The target is a DUF2911 domain-containing protein from Cytophagales, possibly just one domain of it: MKYFILLIFLASFTQIEAQTNGASYKMSSNTVDEMDIVIKYERLKLNGRDVWGTEIPYNMVWKPGITKPPVLTIDRAAEIGQTKLTAGSYSIFTIPGNRYWTVMITPESEVYDQEKVLTTLQVPVKSTPGKVEQMQFSINNYGYVIFAWDNIHWSFEIDPL

The starting binder is a nanobody: QVQLAESGGGLVQAGGSLRLSCAASGRISDDDAFGWFRQAPGKERDFVAGILLIEDFTYYADSVKGRFTITRDNYKNTLYLQMDSLKPEDTAVYYCKGYMLTNTNEEYFSVWGQGTLVTVSS

Co-folded model of the target and the binder:
Amino acid sequence: MKYFILLIFLASFTQIEAQTNGASYKMSSNTVDEMDIVIKYERLKLNGRDVWGTEIPYNMVWKPGITKPPVLTIDRAAEIGQTKLTAGSYSIFTIPGNRYWTVMITPESEVYDQEKVLTTLQVPVKSTPGKVEQMQFSINNYGYVIFAWDNIHWSFEIDPL
Amino acid sequence: QVQLAESGGGLVQAGGSLRLSCAASGRISDDDAFGWFRQAPGKERDFVAGILLIEDFTYYADSVKGRFTITRDNYKNTLYLQMDSLKPEDTAVYYCKGYMLTNTNEEYFSVWGQGTLVTVSS
Repeated sequence: MKYFILLIFLASFTQIEAQTNGASYKMSSNTVDEMDIVIKYERLKLNGRDVWGTEIPYNMVWKPGITKPPVLTIDRAAEIGQTKLTAGSYSIFTIPGNRYWTVMITPESEVYDQEKVLTTLQVPVKSTPGKVEQMQFSINNYGYVIFAWDNIHWSFEIDPL
Repeated sequence: QVQLAESGGGLVQAGGSLRLSCAASGRISDDDAFGWFRQAPGKERDFVAGILLIEDFTYYADSVKGRFTITRDNYKNTLYLQMDSLKPEDTAVYYCKGYMLTNTNEEYFSVWGQGTLVTVSS
């Protein structure tokens, strides 16, 4: 019974979801120290655009996506950015910067609310060799959530409790 | 200072396979990123594949996705590009590029290899 539910869940997480208002979704998942981590986010491509500092201004709140921010789901308590979070679903918002991005974790919401920010992280911006055409969130085996798109990448750690 | 050396190029028939190597002469950190690029005659140098080491994240140009695989060998300080189902359009000089952090954390300290020629005959 538990394995049937898990298998269905894993299969669902590896597929591109149906569009919402013209957007399609991606999922990334991993299990780290028996904690399941899932990120669902909207598919977004460069399509020949320069995005940083133009379509996506620096120093302003940006939800990675078109209509909805990424949703991070954890099935156990974890520490993110010195804040302990319970199992549940959370939204990721950002403030892009040249050397650092600010990453804000909130309760699940489509709209950013500064007063509901649960934790804030400063993440150093690193360059990619060549451009990452499709925006990607991934989770490595050490509990890092990784963002990569266009010419940059950054990461932050989810530490199971 | 790190130097990069590509090897494994040669002549192969369409549909064949080659594996390119990019050996680093100095220390590679898990914070480093690497990419493969190629330049066909009369064209600009184009991105082929990239890897972010600590993230263990790979990504590919659409033209090679599903046919090429970038990997690393932690013991030999070497990166590989496995090229399968080669086409004449893959004929190019292939370059390895590294993006490495300096002691001052300059984001764009980068190094190119000297290239290795791949020729795919029809």

The site spans a target loop, K126 to V132, and a strand surface that includes Q136, S138, N140, I146, A148 and H153. At the start, the binder's A33, F47, Y59 and Y99 gather around target P129, its D31 forms a salt bridge with K126, and CDR2 lies across the strands. Numbering is sequential along each chain, with no antibody scheme; here, numbers of 125 and above belong to the target and lower ones to the binder.

All structures and changes in binding are predictions, and none has been measured. Each step mutates the incumbent, the best design so far, and is compared with it.

## Step 1: CDR2 and CDR3 together

What does G50->Y + Y59->R + E107->V do? Predicted binding is reduced, and the model finds no reliable pose. Y59 had hydrogen-bonded to the backbone of target P129 and rested against P129 and V132, while G50 and E107 had no stable contact. Losing the tyrosine or crowding position 50 could be responsible, but the mutations cannot be separated. The starting design stays.

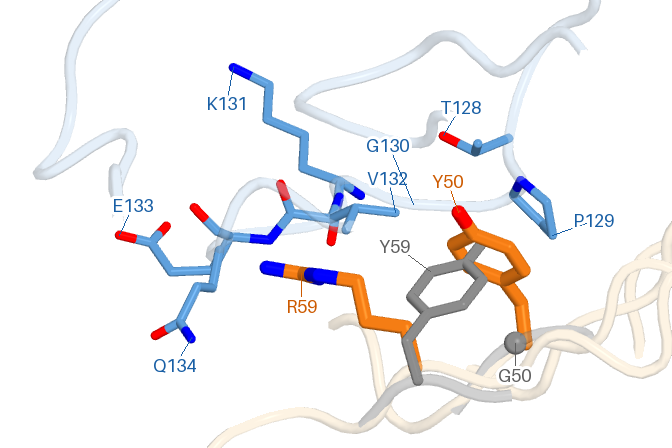
Y59->R and G50->Y, overlaid on the earlier pose near target P129, G130 and V132, with old side chains gray, new ones orange and target residues blue. These views use one predicted model apiece and draw its polar contacts as dashes; only those that persist from model to model count as bonds in the text.

## Step 2: Proline at position 50

How does G50->P fare alone? The variant is less likely to bind, by the model, and its placement is uncertain. Since the glycine makes no lasting contact, the cost may be structural: proline restricts the backbone and removes an amide hydrogen. G50 is retained.

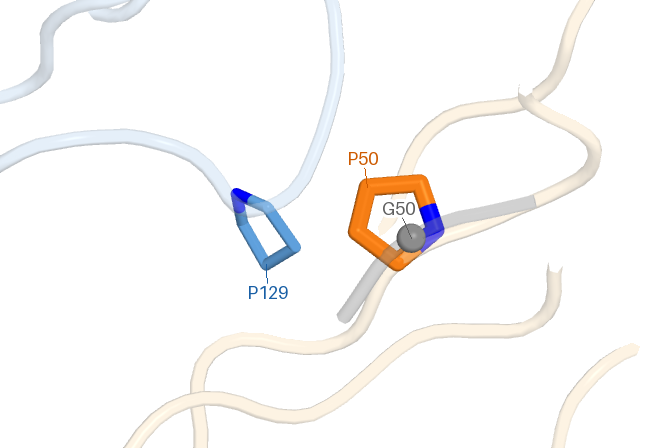
G50->P beside target P129.

## Step 3: Tryptophan at position 108

Does Y108->W make a difference? Predicted binding is essentially unchanged. The tyrosine lies against target S127, whereas the tryptophan lies against K126. One contact seems to substitute for the other, and the incumbent stands.

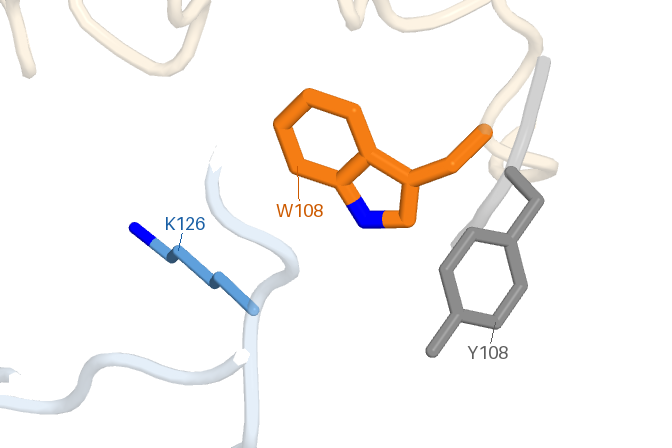
Y108->W near target K126, with the old binder overlaid on the new pose.

## Step 4: Methionine at position 57

What follows from F57->M? The predicted effect is neutral. Methionine covers target Q136 and A148 just as phenylalanine does, suggesting that a flexible hydrophobic chain can stand in for the ring. F57 stays.

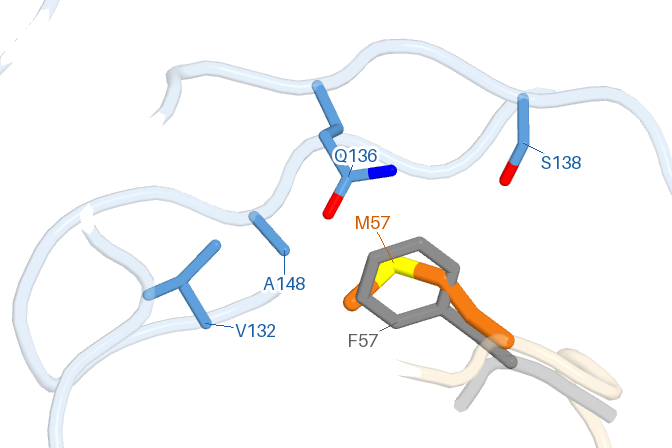
F57->M among target V132, Q136, S138 and A148.

## Step 5: Valine at position 99

What happens with Y99->V? The variant is predicted to bind much more tightly. Tyrosine touched target S127 and P129; valine touches only P129. Nearby, binder K97 gains a hydrogen bond to the P129 backbone, Y59 moves its hydrogen bond from that backbone to G130's and packs there, and F47 loses contact with P129. The smaller side chain may let the target loop settle more comfortably. This design becomes the incumbent.

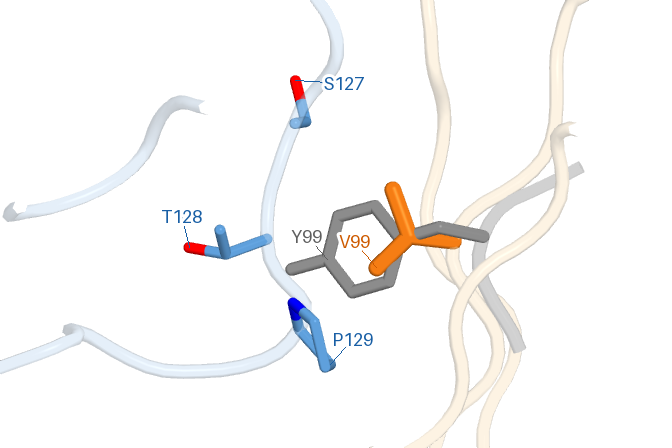
Y99->V beside target S127, T128 and P129.

## Step 6: Valine at position 108

And Y108->V? The predicted effect is negative. In the incumbent, Y108 rests on both target K126 and S127, but valine only grazes S127. It is probably too short to cover this part of the loop, and it is not kept.

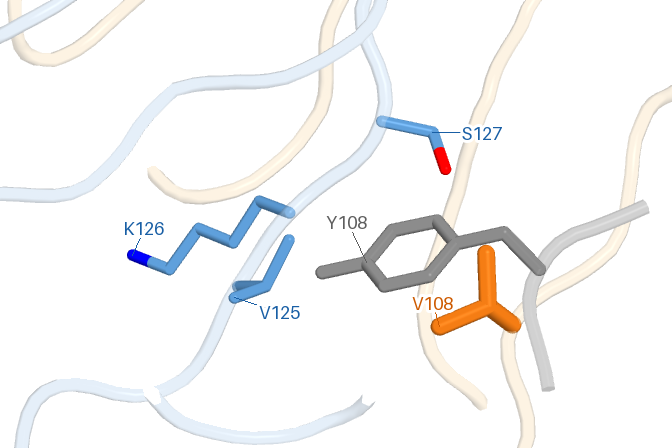
Y108->V near target V125, K126 and S127.

## Step 7: Positions 50, 56 and 108

How does the model respond to G50->P + D56->H + Y108->G? Predicted binding is sharply reduced, with no trustworthy pose. G50 had only brushed target P129 and D56 had no stable partner, while glycine at 108 removes the side chain that covered K126 and S127. The proline was already unfavorable alone, though each mutation's share here is unknown. All three are dropped.

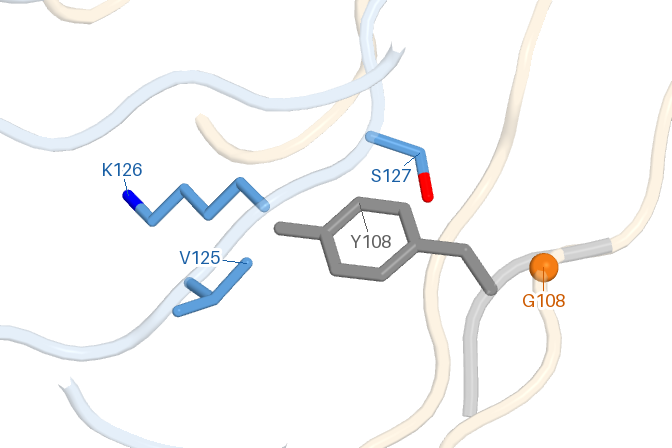
Y108->G near target V125, K126 and S127.

## Step 8: Valine at position 34

What comes of F34->V? The variant is predicted to bind more weakly. Both side chains hardly reach target P129, but contacts shift elsewhere. Binder E55 gains a backbone hydrogen bond to N140 and contact with S155, and F57 reaches S138, while L52 leaves T128 and Y59 stops packing against G130. An indirect effect on the binder's shape is plausible, and F34 remains.

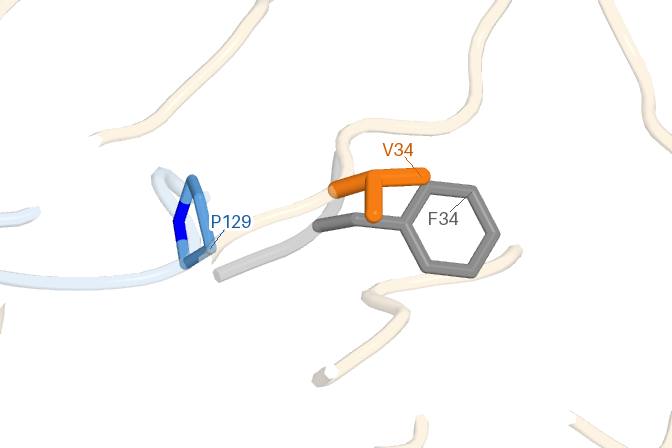
F34->V near target P129.

## Step 9: Glutamate at position 108

Where does Y108->E lead? Predicted binding is greatly improved. Glutamate keeps the contacts with target K126 and S127 and adds hydrogen bonds to both the backbone and side chain of S127. These probably explain the gain; the positive charge of K126 may help too, although no salt bridge to E108 appears.

Elsewhere, binder F47 returns to P129, I54 meets I146 and E55 packs against N140, while E55 loses its bond to H153 and Y59 releases G130. The variant takes over as incumbent.

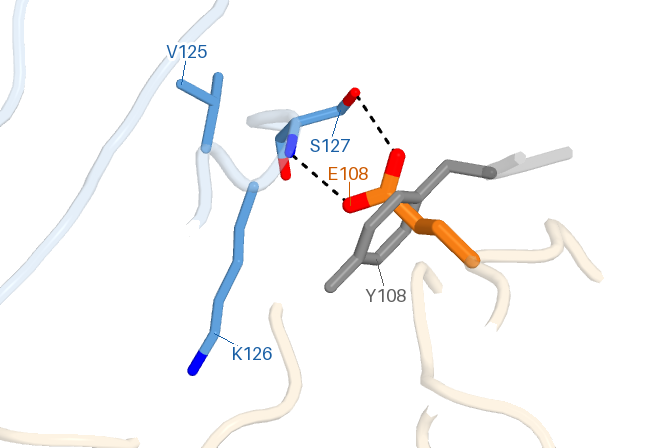
Y108->E beside target V125, K126 and S127.

## Step 10: One mutation in each CDR

What is the result of A33->S + E55->N + F109->Y? The predicted effect is positive. Serine sits against target P129 as alanine did. N55 preserves the glutamate's hydrogen bond to S138 and its contact with I146, but gives up packing against S138 and both interactions with N140. Position 109 has no stable contact either way. The contacts do not explain the gain, and no single mutation can claim it. All three enter the incumbent.

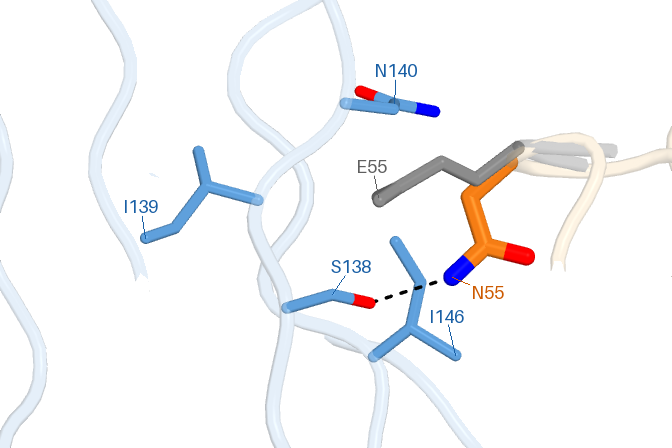
E55->N near target S138, N140 and I146.

## Step 11: Leucine at position 33

What about S33->L? The variant is far less likely to bind, by the model. Serine touches only target P129, while leucine also reaches T128 and H153. The additional contact may amount to crowding where the loop meets the strands. S33 stays.

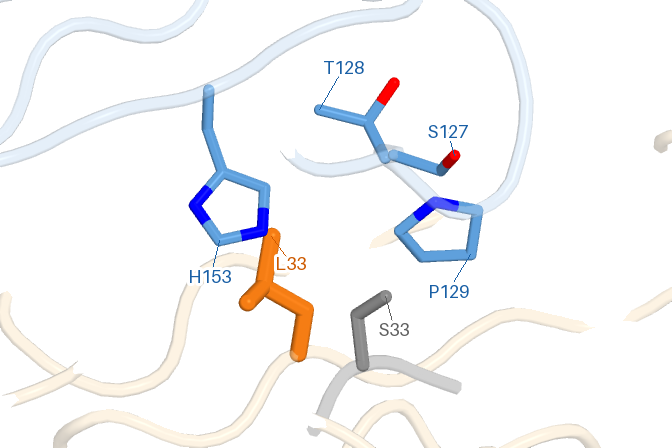
S33->L among target S127, T128, P129 and H153.

## Step 12: Positions 33, 52 and 57

How does S33->K + L52->M + F57->L turn out? Predicted binding is reduced. K33 still touches target P129 and adds hydrogen bonds to H153 and the S127 backbone. M52 adds A148 to the existing H153 contact, while L57 keeps Q136 but loses V132. Bulk at 33 or thinner coverage at 57 might outweigh the new bonds, though neither is isolated here. The incumbent holds.

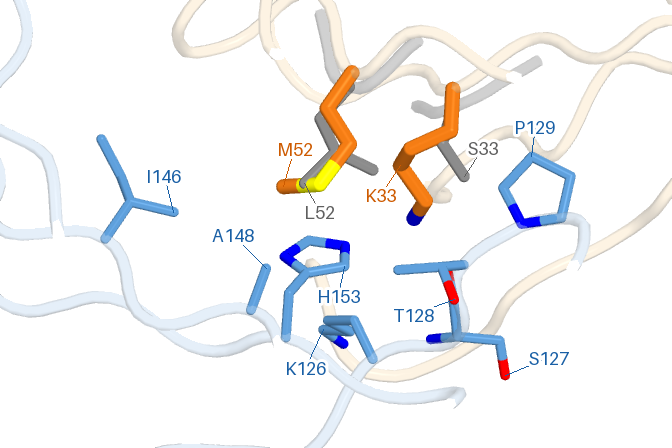
S33->K and L52->M near target S127, P129, A148 and H153.

## Step 13: Valine at position 101

Does L101->V matter? The variant is about as likely to bind, by the model. Valine packs against target K126, which leucine only skims, but this contact appears to add little. L101 is kept.

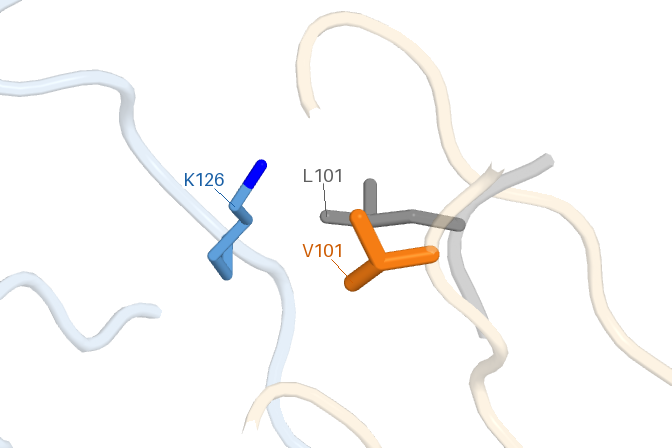
L101->V beside target K126.

## Step 14: Arginine at position 34

What does F34->R bring? Predicted binding is much the same, so F34 stays. Arginine, like phenylalanine, makes only glancing contact with target P129. With valine unfavorable earlier, side-chain size may matter more here than aromatic character, though the contacts cannot show this.

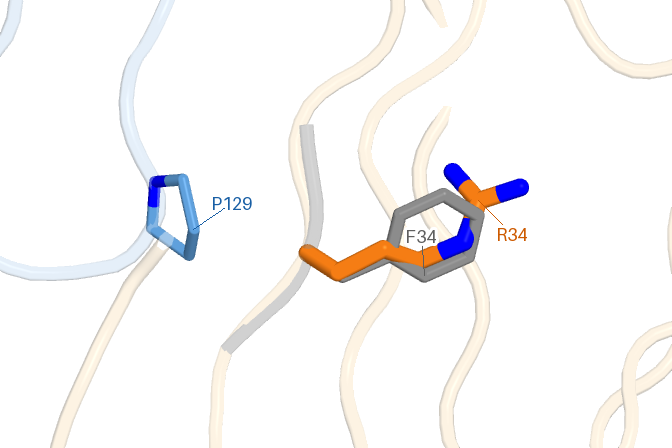
F34->R near target P129.

## Step 15: Positions 54, 55 and 108

What is predicted for I54->L + N55->F + E108->R? The effect is strongly negative in the model. L54 loses the backbone hydrogen bond to target N140 and the contact with I146. F55 spreads over N140, Y144, I146 and S155 but has no bond to S138, and binder F57 picks up A148. R108 forfeits both bonds to S127 and puts a positive charge next to K126. Lost hydrogen bonds and repulsion could each contribute, and the set is discarded.

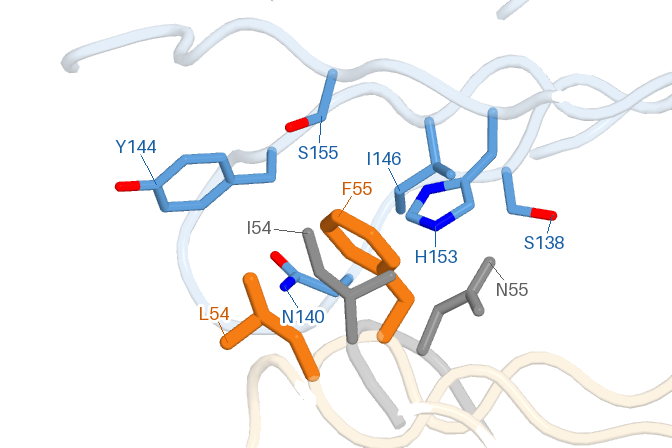
N55->F and I54->L near target S138, N140, Y144, I146 and S155.

## Step 16: Serine at position 102

Is anything altered by T102->S? Predicted binding is effectively unchanged. Neither residue has a lasting contact with the target, which fits the small consequence of removing a methyl group. The incumbent remains.

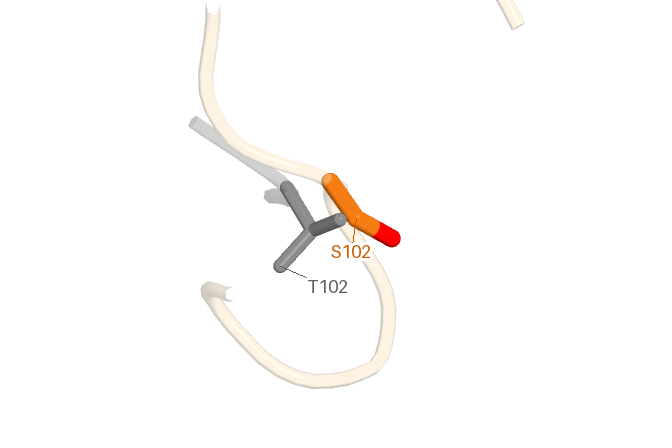
T102->S, with no target residue close enough to be drawn.

## Step 17: Positions 33, 34 and 59

How does S33->N + F34->Q + Y59->H compare? It is predicted to bind more weakly. N33 keeps target P129 and adds hydrogen bonds to H153 and the S127 backbone, Q34 stays marginal, and binder L52 gains T128. Y59 had bonded to the P129 backbone and packed against K131 and V132; histidine bonds to the K131 backbone and packs against G130 and V132. Extra hydrogen bonds again bring no net benefit, but the cause is unresolved. None is carried forward.

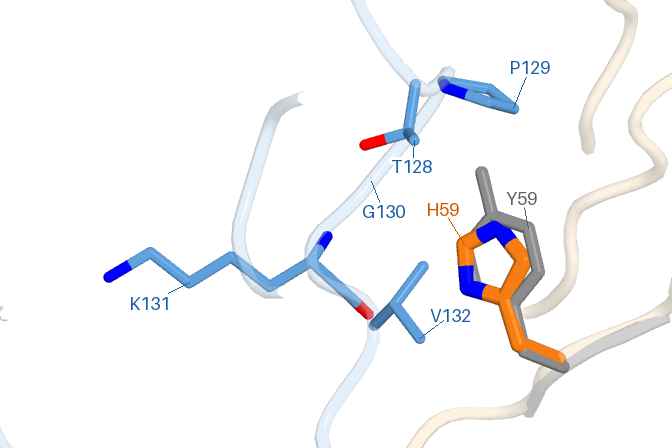
Y59->H beside target P129, G130, K131 and V132.

## Step 18: Positions 52, 59 and 108

What does L52->N + Y59->A + E108->T yield? The variant is much less likely to bind, by the model, which cannot place it with confidence. The mutations replace the leucine against target H153, the tyrosine along P129 to V132, and the glutamate bonded to S127. Disturbing three contact points together may be too much, and the incumbent is retained.

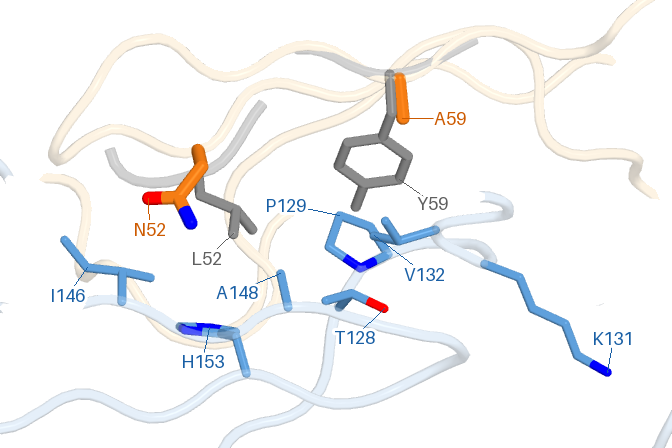
Y59->A and L52->N, overlaid on the earlier pose near target P129, K131, V132 and H153.

## The resulting design

The best design carries A33->S + E55->N + Y99->V + Y108->E + F109->Y. It is predicted to bind far more tightly than the start, with a confidently modelled interface.

Its sequence is: QVQLAESGGGLVQAGGSLRLSCAASGRISDDDSFGWFRQAPGKERDFVAGILLINDFTYYADSVKGRFTITRDNYKNTLYLQMDSLKPEDTAVYYCKGVMLTNTNEEEYSVWGQGTLVTVSS

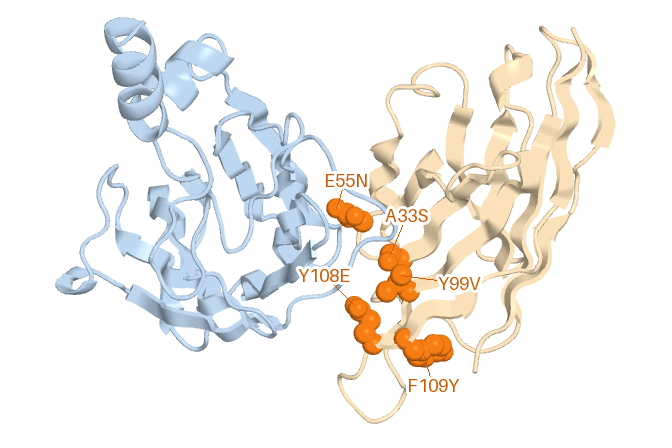
The final complex, with the target pale blue, the binder pale orange and side chains that differ from the start shown as orange spheres.

## What does this target want from a binder?

The predictions favor a close but uncrowded fit around target P129: valine at binder position 99 and a small residue at 33, supported by F37 and F47. Y59 bonds to the P129 backbone and covers K131 and V132; every variant replacing it does worse, though always alongside other mutations.

At target K126 and S127, the model favors acidic partners, with D31 forming a salt bridge to the lysine and E108 hydrogen-bonding to the serine. Across the strands, the favored design uses hydrophobic side chains, with L52 on H153, I54 on I146 and F57 on V132 and Q136, where methionine serves about as well in an earlier design. N55 bonds to S138, and the I54 backbone to N140.

The predictions argue against proline at 50, leucine at 33, valine at 34 or 108 and, less directly, a positive charge facing K126. Extra contacts alone do not reliably improve predicted binding.